A binder for this site on an acyl-CoA thioester hydrolase from Pseudomonadota faces two kinds of chemistry at once: a strand whose backbone offers hydrogen bonds, and a neighbouring helix whose surface mixes greasy, polar and charged side chains. Covering either means displacing water and making up for the interactions that water provided.

The target sequence was: MNKFVWPVRIYYEDTDGGGVVYHSNYLKFFERARTEWLRSLGYDQVELRDENDVLFVVRSIQIKYLLPARFNQLLDVVTQISQLGRCRIVFEQKLQLGDEILTAATVEVASVSATSFRPVPIPESMRQQFESQQS

The starting design, a minibinder of 94 residues, was: MEVVSEIRPGGFTVRIVLRIDDEDANVWEADVEVRRTSDLGRVTVRMSIVRRGGVMVATIEPLGDLSLSEIDDLLDHAMRRIDQITAYVAYLRQ

Modelled complex:
């Protein structure tokens, strides 16, 4: 199973006074990592929307807060696909300091038409690439 | 113990239904519904938050067009309010 690793530096702007990132800003770290994962496979989400009428939208997130992130830590967001359906992708994402997991998330994403917002199949060539990431 | 609270951060109305364990104020669960204050008929985010054993788990359903950064900020506002309530309940119980 392939893991995608994206580094995140914690800046003061990410903290809530006193240099601790607790409860806030984690969703954006995970979103950026998913965006960069998709980019690493050769996909530009603006082109997907404009040329293929496809958007990926988050249907649900479950997030478990274990330990706080702190100012100036260099963390890794580790992203992997745990389930792949016709019109949906489930990601497992972790924010780590070395081997220590600070926050973990399960993110359900749907493939939808950018115009109707109804579910559509993940484009076939894209699905094949996603499937290759699970092996 | 059930507590209903409503806060209005920055153009949003956040309604919190908080259920606190009768024995331990550090054990609770909350249902949170977020609406734009200009459109109270439409829930834009629904959240379910559970705290037990020092671990917090949030389940978040985006139902509108808010960015995840905006949702993260609203979760923080909700959490701060929940912390105020649970601390007060713990104080009253001593």
């Amino acid at each position: 199973m392939n893991k995608f690793v994206w580094p995140v530096r914690i800046y003061y702007e990410d903290t809530d006074g006193g240099g601790v990132v607790y409860h806030s800003n984690y969703l954006k770290f995970f979103e950026r990592a998913r965006t960069e994962w998709l980019r690493s496979l050769g996909y530009d989400q603006v082109e997907l929307r404009d040329e293929n009428d496809v958007l990926f939208v988050v249907r649900s997130i479950q997030i478990k807060y274990l330990l706080p992130a702190r100012f100036n830590q260099l963390l890794d967001v580790v992203t992997q696909i745990s389930q792949l359906g016709r019109c949906r992708i489930v990601f497992e994402q972790k924010l780590q300091l070395g081997d220590e997991i600070l926050t973990a998330a399960t993110v359900e994403v749907a493939s939808v038409s950018a115009t109707s917002f109804r579910p559509v199949p993940i484009p076939e060539s894209m699905r094949q690439q996603f499937e290759s990431q699970q092996s | 113990m059930e507590v209903v609270s409503e806060i209005r951060p920055g153009g949003f109305t956040v309604r919190i239904v908080l259920r606190i364990d009768d024995e331990d104020a550090n054990v609770w669960e909350a249902d949170v519904e977020v609406r734009r204050t200009s459109d109270l008929g439409r829930v834009t985010v629904r959240m379910s938050i559970v705290r037990r054993g020092g671990v917090m788990v949030a389940t978040i359903e985006p139902l509108g067009d808010l960015s995840l950064s905006e949702i993260d900020d609203l979760l923080d506002h909700a959490m701060r309010r929940i912390d105020q309530i649970t601390a007060y309940v713990a104080y009253l119980r001593q």

All structures were computed, as was every verdict on whether binding rose, fell or held; nothing was measured. In the starting model, the binder's fifth strand paired with the target strand, while the binder's helix lay against the target helix. Each candidate carried one edit and was compared with the parent sequence, meaning the best design up to that point.

T59S removed a methyl group from binder Thr59, a strand residue that only grazed target Ile61 and Gln62. Predicted affinity was essentially unaltered, and the parent sequence was retained. Serine made the same glancing contacts, which suggested that the methyl had contributed little.

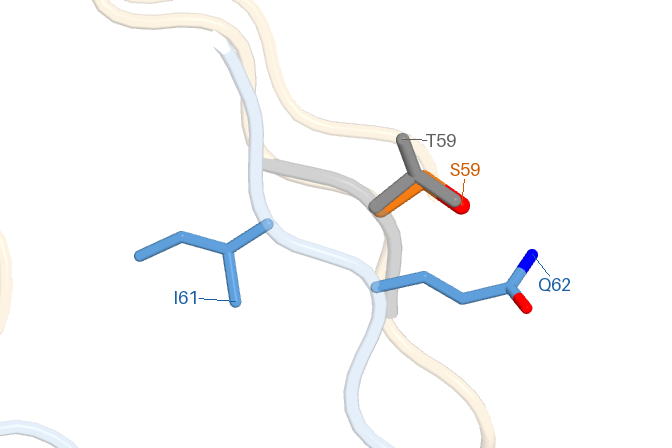
T59S beside target Ile61 and Gln62, with the old side chain in gray, the new one in orange and target residues in blue. Here and below, any dashes link polar atoms that lie close in one sampled model; the text goes by what most predictions agree on, which may be fewer bonds.

A58R put a long, charged side chain on the binder strand at Ala58, whose backbone was hydrogen-bonded to that of target Ile63. The edit appeared highly detrimental to modelled binding and was dropped. Arginine kept the strand pairing and added hydrogen bonds to target Tyr65 and the backbone of target His23. These probably could not repay the cost of fitting a bulky, charged group into the interface.

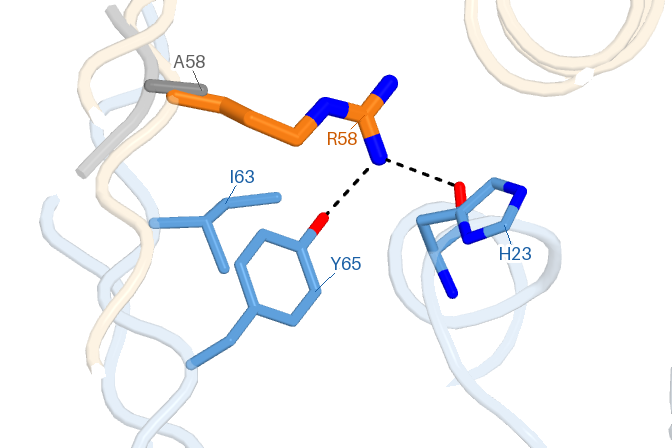
A58R with target His23, Ile63 and Tyr65.

A58W placed a large aromatic group at the same alanine, opposite target Ile63. In this variant, predicted recognition of the target was far poorer, so alanine stayed. Tryptophan preserved the backbone pairing and lay against target His23, Ser24 and Tyr65. Binder Ile60 gained contact with target Ile61, but binder Asp72 lost its packing against target Leu27. Since two chemically different large residues both fared badly, limited room was the likeliest explanation.

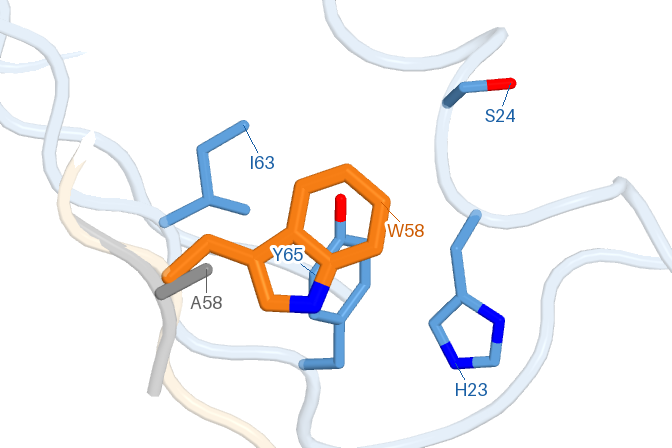
A58W with target His23, Ser24, Ile63 and Tyr65.

I60Y replaced binder Ile60, a strand residue that paired with the backbone of target Ile61 and rested against target Leu27. Computed affinity was far lower than for the parent sequence, which was kept. Tyrosine maintained the pairing, contacted target Leu27, Ile61 and Ile63, and hydrogen-bonded to target Tyr65. Yet binder Val55 and Pro62 lost contact with target Lys64 and Val58, respectively, as though accommodating the ring had disturbed both ends of the strand.

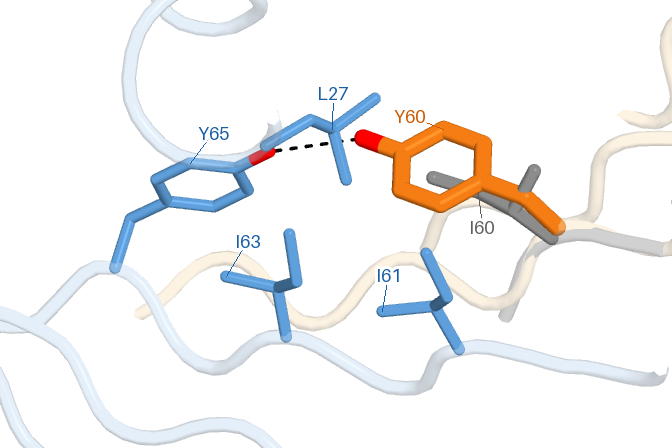
I60Y with target Leu27, Ile61, Ile63 and Tyr65.

I60Q made that same binder side chain, next to target Leu27, flexible and polar. With this edit, predicted binding went down sharply, and isoleucine was retained. Glutamine merely brushed target Arg59, the backbone bond to target Ile61 disappeared, and the same contacts at the strand's ends were lost. Isoleucine, being compact, hydrophobic and well suited to strands, probably seated this segment in a way that neither replacement could.

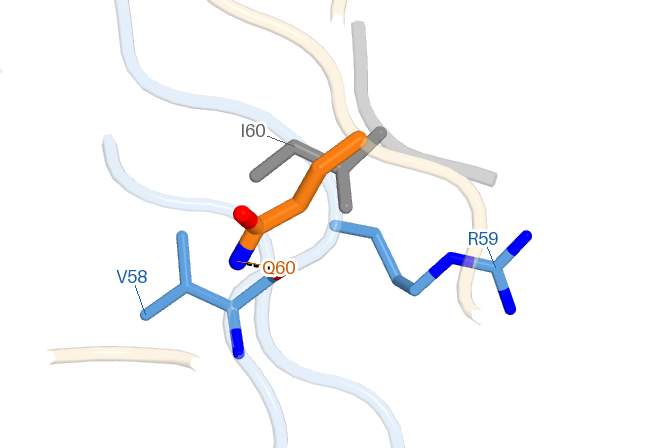
I60Q near target Val58 and Arg59, with the old binder laid onto the new pose.

L75F changed the binder helix at Leu75, which scarcely reached target His23 and Tyr65. The predicted outcome was an improvement in binding, and this candidate became the parent sequence. Phenylalanine settled against target His23, Ser24 and Leu27, its broad ring plausibly filling space that leucine had left open. Binder Asp72 lost contact with target Ser24, but binder Asp76 gained a hydrogen bond to it, and binder Leu68 and Arg80 reached target Val58 and Tyr22, respectively.

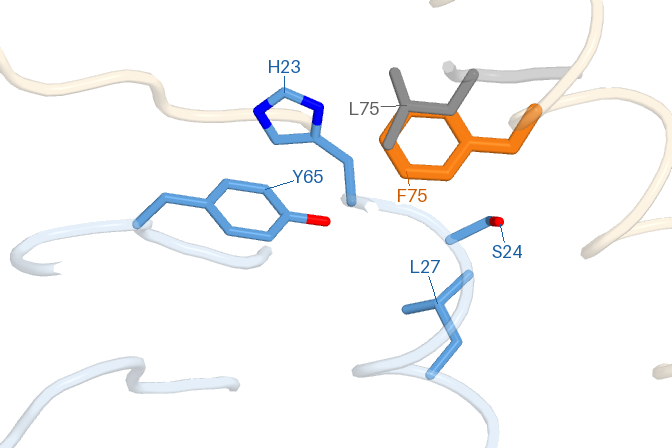
L75F with target His23, Ser24, Leu27 and Tyr65.

V55I lengthened binder Val55, which lay on the pairing strand against target Lys64 and Leu66. Computed affinity was about the same, and the edit was not carried forward. Isoleucine touched the same residues, so the extra carbon apparently found nothing useful to cover.

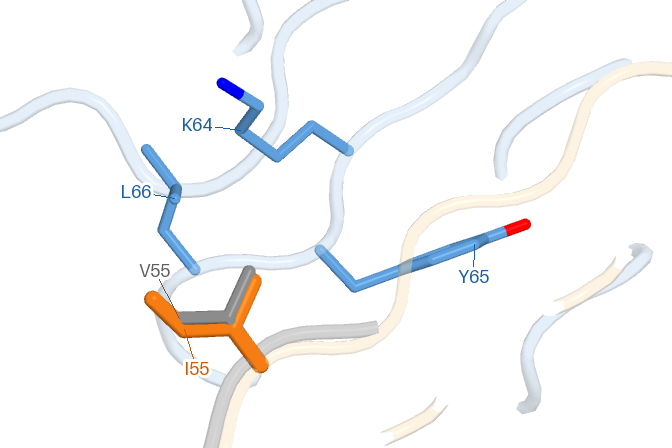
V55I with target Lys64, Tyr65 and Leu66.

I60Y was next made in the binder carrying Phe75, where Ile60's steady contact was its backbone bond to target Ile61. It appeared strongly detrimental to predicted binding and was discarded. Tyrosine again met target Leu27, Ile61, Ile63 and Tyr65. The binder helix gained some contacts, but Phe75 lost target Leu27, Leu68 lost target Val58, and Arg80 lost its salt bridge to target Asp16. The ring may have competed with that helix for space.

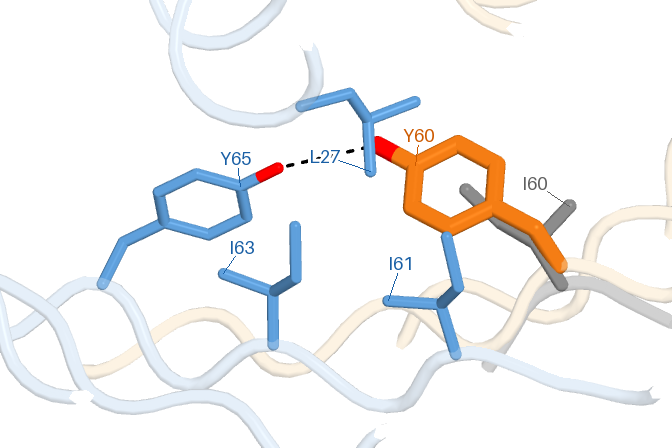
I60Y in the Phe75 binder, with target Leu27, Ile61, Ile63 and Tyr65.

F75H substituted a smaller, polar ring for binder Phe75, which covered target His23, Ser24 and Leu27. Modelled recognition was much poorer, and phenylalanine stayed. Histidine hydrogen-bonded to target Tyr65 but gave up that packing, and binder Met79 lost contact with target His23. Taken with the leucine comparison, this suggested a need for a broad nonpolar surface that aromaticity alone did not meet.

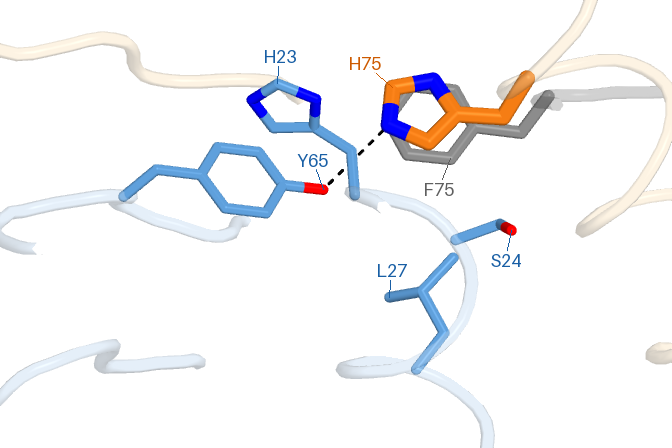
F75H with target His23, Ser24, Leu27 and Tyr65.

M56W enlarged binder Met56, a strand residue that nestled against target His23 and Tyr65 and paired with the latter's backbone. The variant's predicted affinity was lower than that of the parent sequence, so it was set aside. Tryptophan reproduced methionine's contacts, but binder Phe75 no longer met target His23. The rigid indole may have crowded a patch that flexible methionine could share.

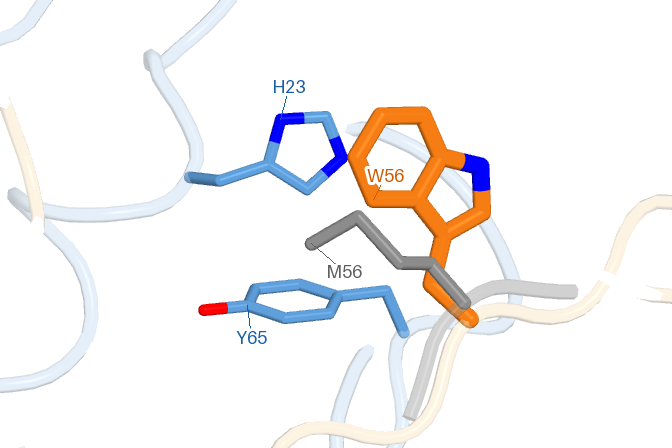
M56W with target His23 and Tyr65.

D83N neutralized Asp83 on the binder helix, which had only marginal contact with target His23. When this edit was made, computed binding stayed put, as did the parent sequence. Asparagine found no consistent partner, and the salt bridge from binder Arg80 to target Asp16 was lost. Neither that bridge nor the charge at binder position 83 seemed decisive.

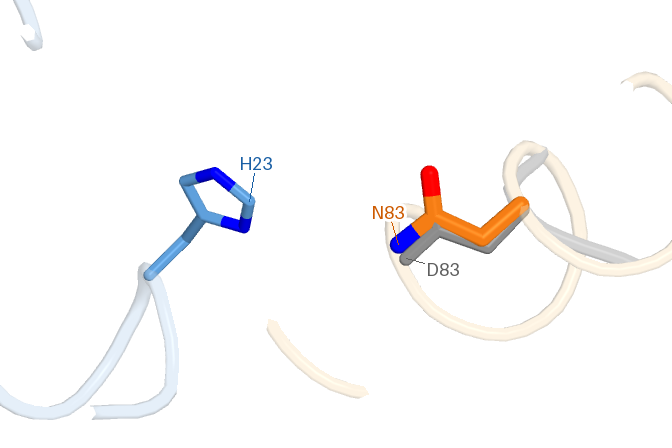
D83N near target His23.

P62A replaced Pro62 on the binder strand, where it sat against target Val58 and Arg59. The result was a gain in predicted binding, and the edit joined L75F in the parent sequence. Alanine gave up the contact with target Val58 but stayed against target Arg59 and formed a backbone hydrogen bond with it. Proline lacks an amide hydrogen and constrains the chain, so removing it probably let the strand pairing extend. Elsewhere, binder Asp72 regained target Ser24, while binder Phe75 lost target Leu27.

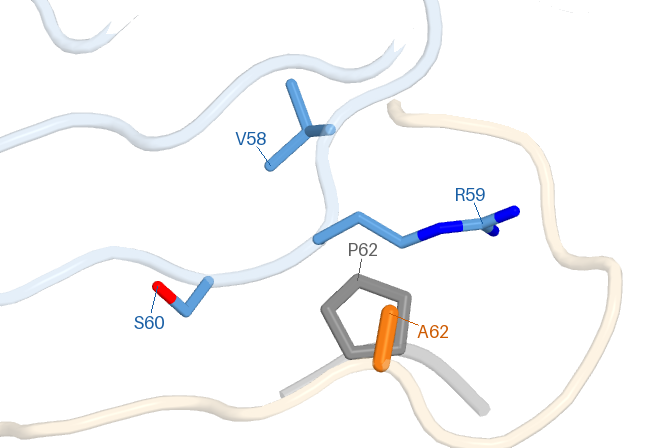
P62A with target Val58, Arg59 and Ser60.

D72I exchanged charge for hydrocarbon at binder Asp72, a helix residue that contacted target Ser24, Leu27 and Lys28 and formed a salt bridge with that lysine. Predicted affinity improved, and this edit also entered the parent sequence. Isoleucine lay against the same residues without the bridge. Binder Phe75 recovered target Leu27, and target Tyr22 gained a contact from binder Asp76 and a hydrogen bond from the backbone of binder Met79. Covering the leucine and the lysine's aliphatic stem was probably worth more than an ion pair that required partly dehydrating a carboxylate.

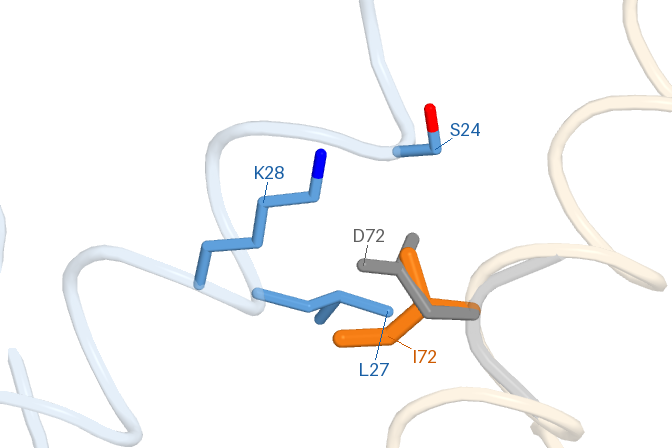
D72I with target Ser24, Leu27 and Lys28.

R80K kept the positive charge of Arg80 on the binder helix, which leaned on target Tyr22 and hydrogen-bonded to it through its own backbone. The edit appeared inconsequential for modelled binding and was not kept. Lysine still touched the tyrosine but lacked the hydrogen bond, implying that neither this bond nor the guanidinium group was essential.

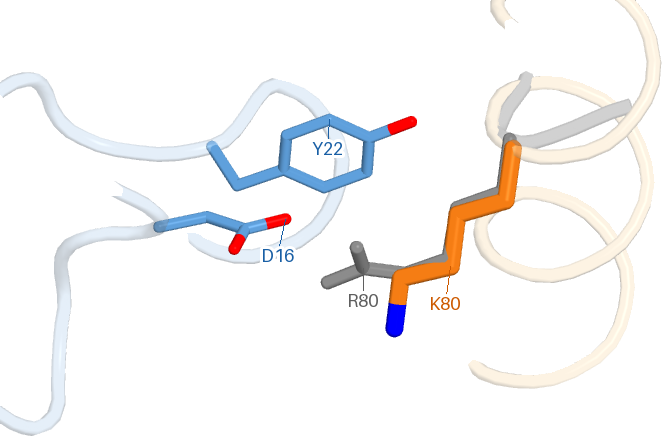
R80K with target Asp16 and Tyr22.

V55T swapped a methyl for a hydroxyl on binder Val55, beside target Lys64 and Leu66. Predicted recognition was intact, though no better, so valine remained. Threonine held the leucine contact and lost the lysine. Like isoleucine, it shares valine's branched shape, which may have been enough at this end of the strand.

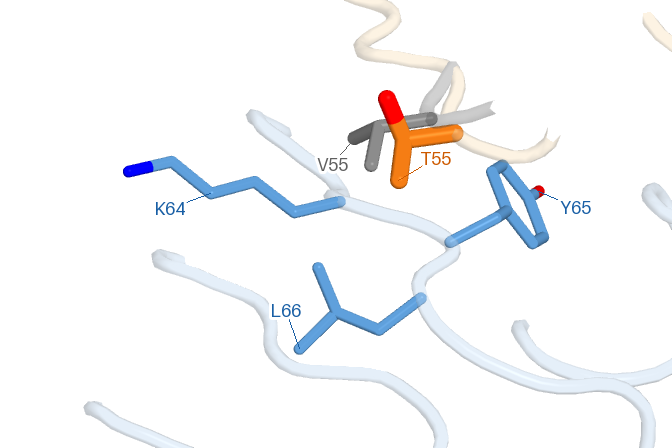
V55T with target Lys64, Tyr65 and Leu66.

D83F put an aromatic ring at binder Asp83, which by then hydrogen-bonded to target Tyr22. Computed affinity was similar to that of the parent sequence, which stood. Phenylalanine reached target His23, while target Tyr22 lost its hydrogen bonds to this position and to the backbone of binder Met79. Gains and losses may have cancelled, although the asparagine result also pointed to a position of little influence.

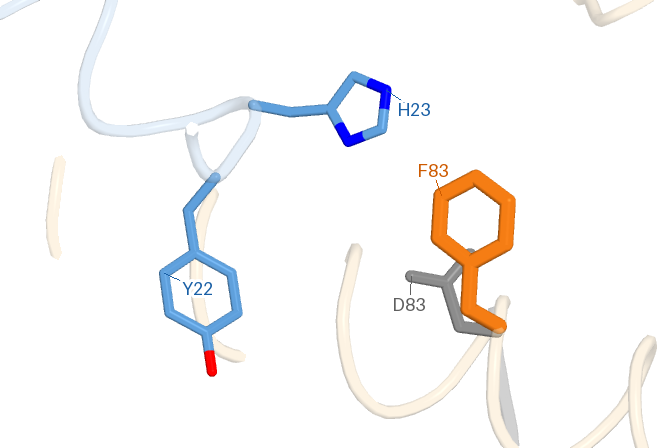
D83F with target Tyr22 and His23.

D65I introduced a hydrophobic side chain at Asp65, a binder loop residue touching target Phe117. With this edit, predicted binding held level, and aspartate was retained. Isoleucine met the same ring, and the contacts did not explain why a greasier partner brought no benefit.

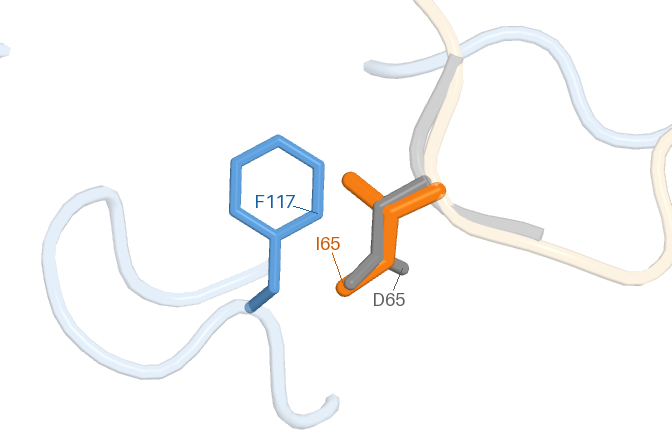
D65I with target Phe117.

The best design overall combined L75F+P62A+D72I. It ranked far above the start in predicted binding, and its interface was modelled with confidence.

Its sequence was: MEVVSEIRPGGFTVRIVLRIDDEDANVWEADVEVRRTSDLGRVTVRMSIVRRGGVMVATIEALGDLSLSEIIDLFDHAMRRIDQITAYVAYLRQ

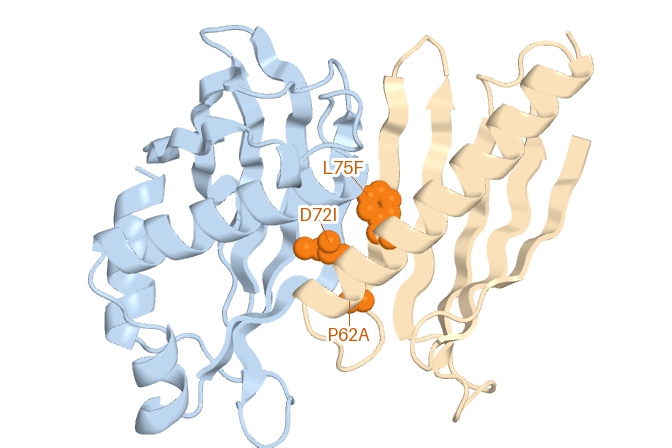
The whole final complex, with the target in pale blue, the binder in pale orange and side chains that differ from the start as orange spheres.

The predictions favored a binder that paired its strand with the target's, using the backbones of binder Met56, Ala58, Ile60 and Ala62 to meet target Tyr65, Ile63, Ile61 and Arg59, respectively. Along the binder strand, they preferred flexible methionine at 56, a small residue at 58, a compact branched hydrophobe at 60 and a free backbone amide at 62. On the binder helix, they favored an aliphatic side chain at 72 and a nonpolar aromatic ring at 75, together covering target His23, Ser24, Leu27, Lys28 and Tyr65. Binder Leu68, Asp76 and Met79 added contacts around this patch but were not varied, while binder positions 55, 59, 65, 80 and 83 tolerated the replacements tried.

The models argued against bulky residues at binder position 58, large rings at 56 and 60, proline at 62, and polar side chains at 60, 72 and 75. New side-chain hydrogen bonds were a poor guide, since several came with large predicted losses. What the predictions rewarded was extended backbone pairing beside a snug, uncrowded hydrophobic patch.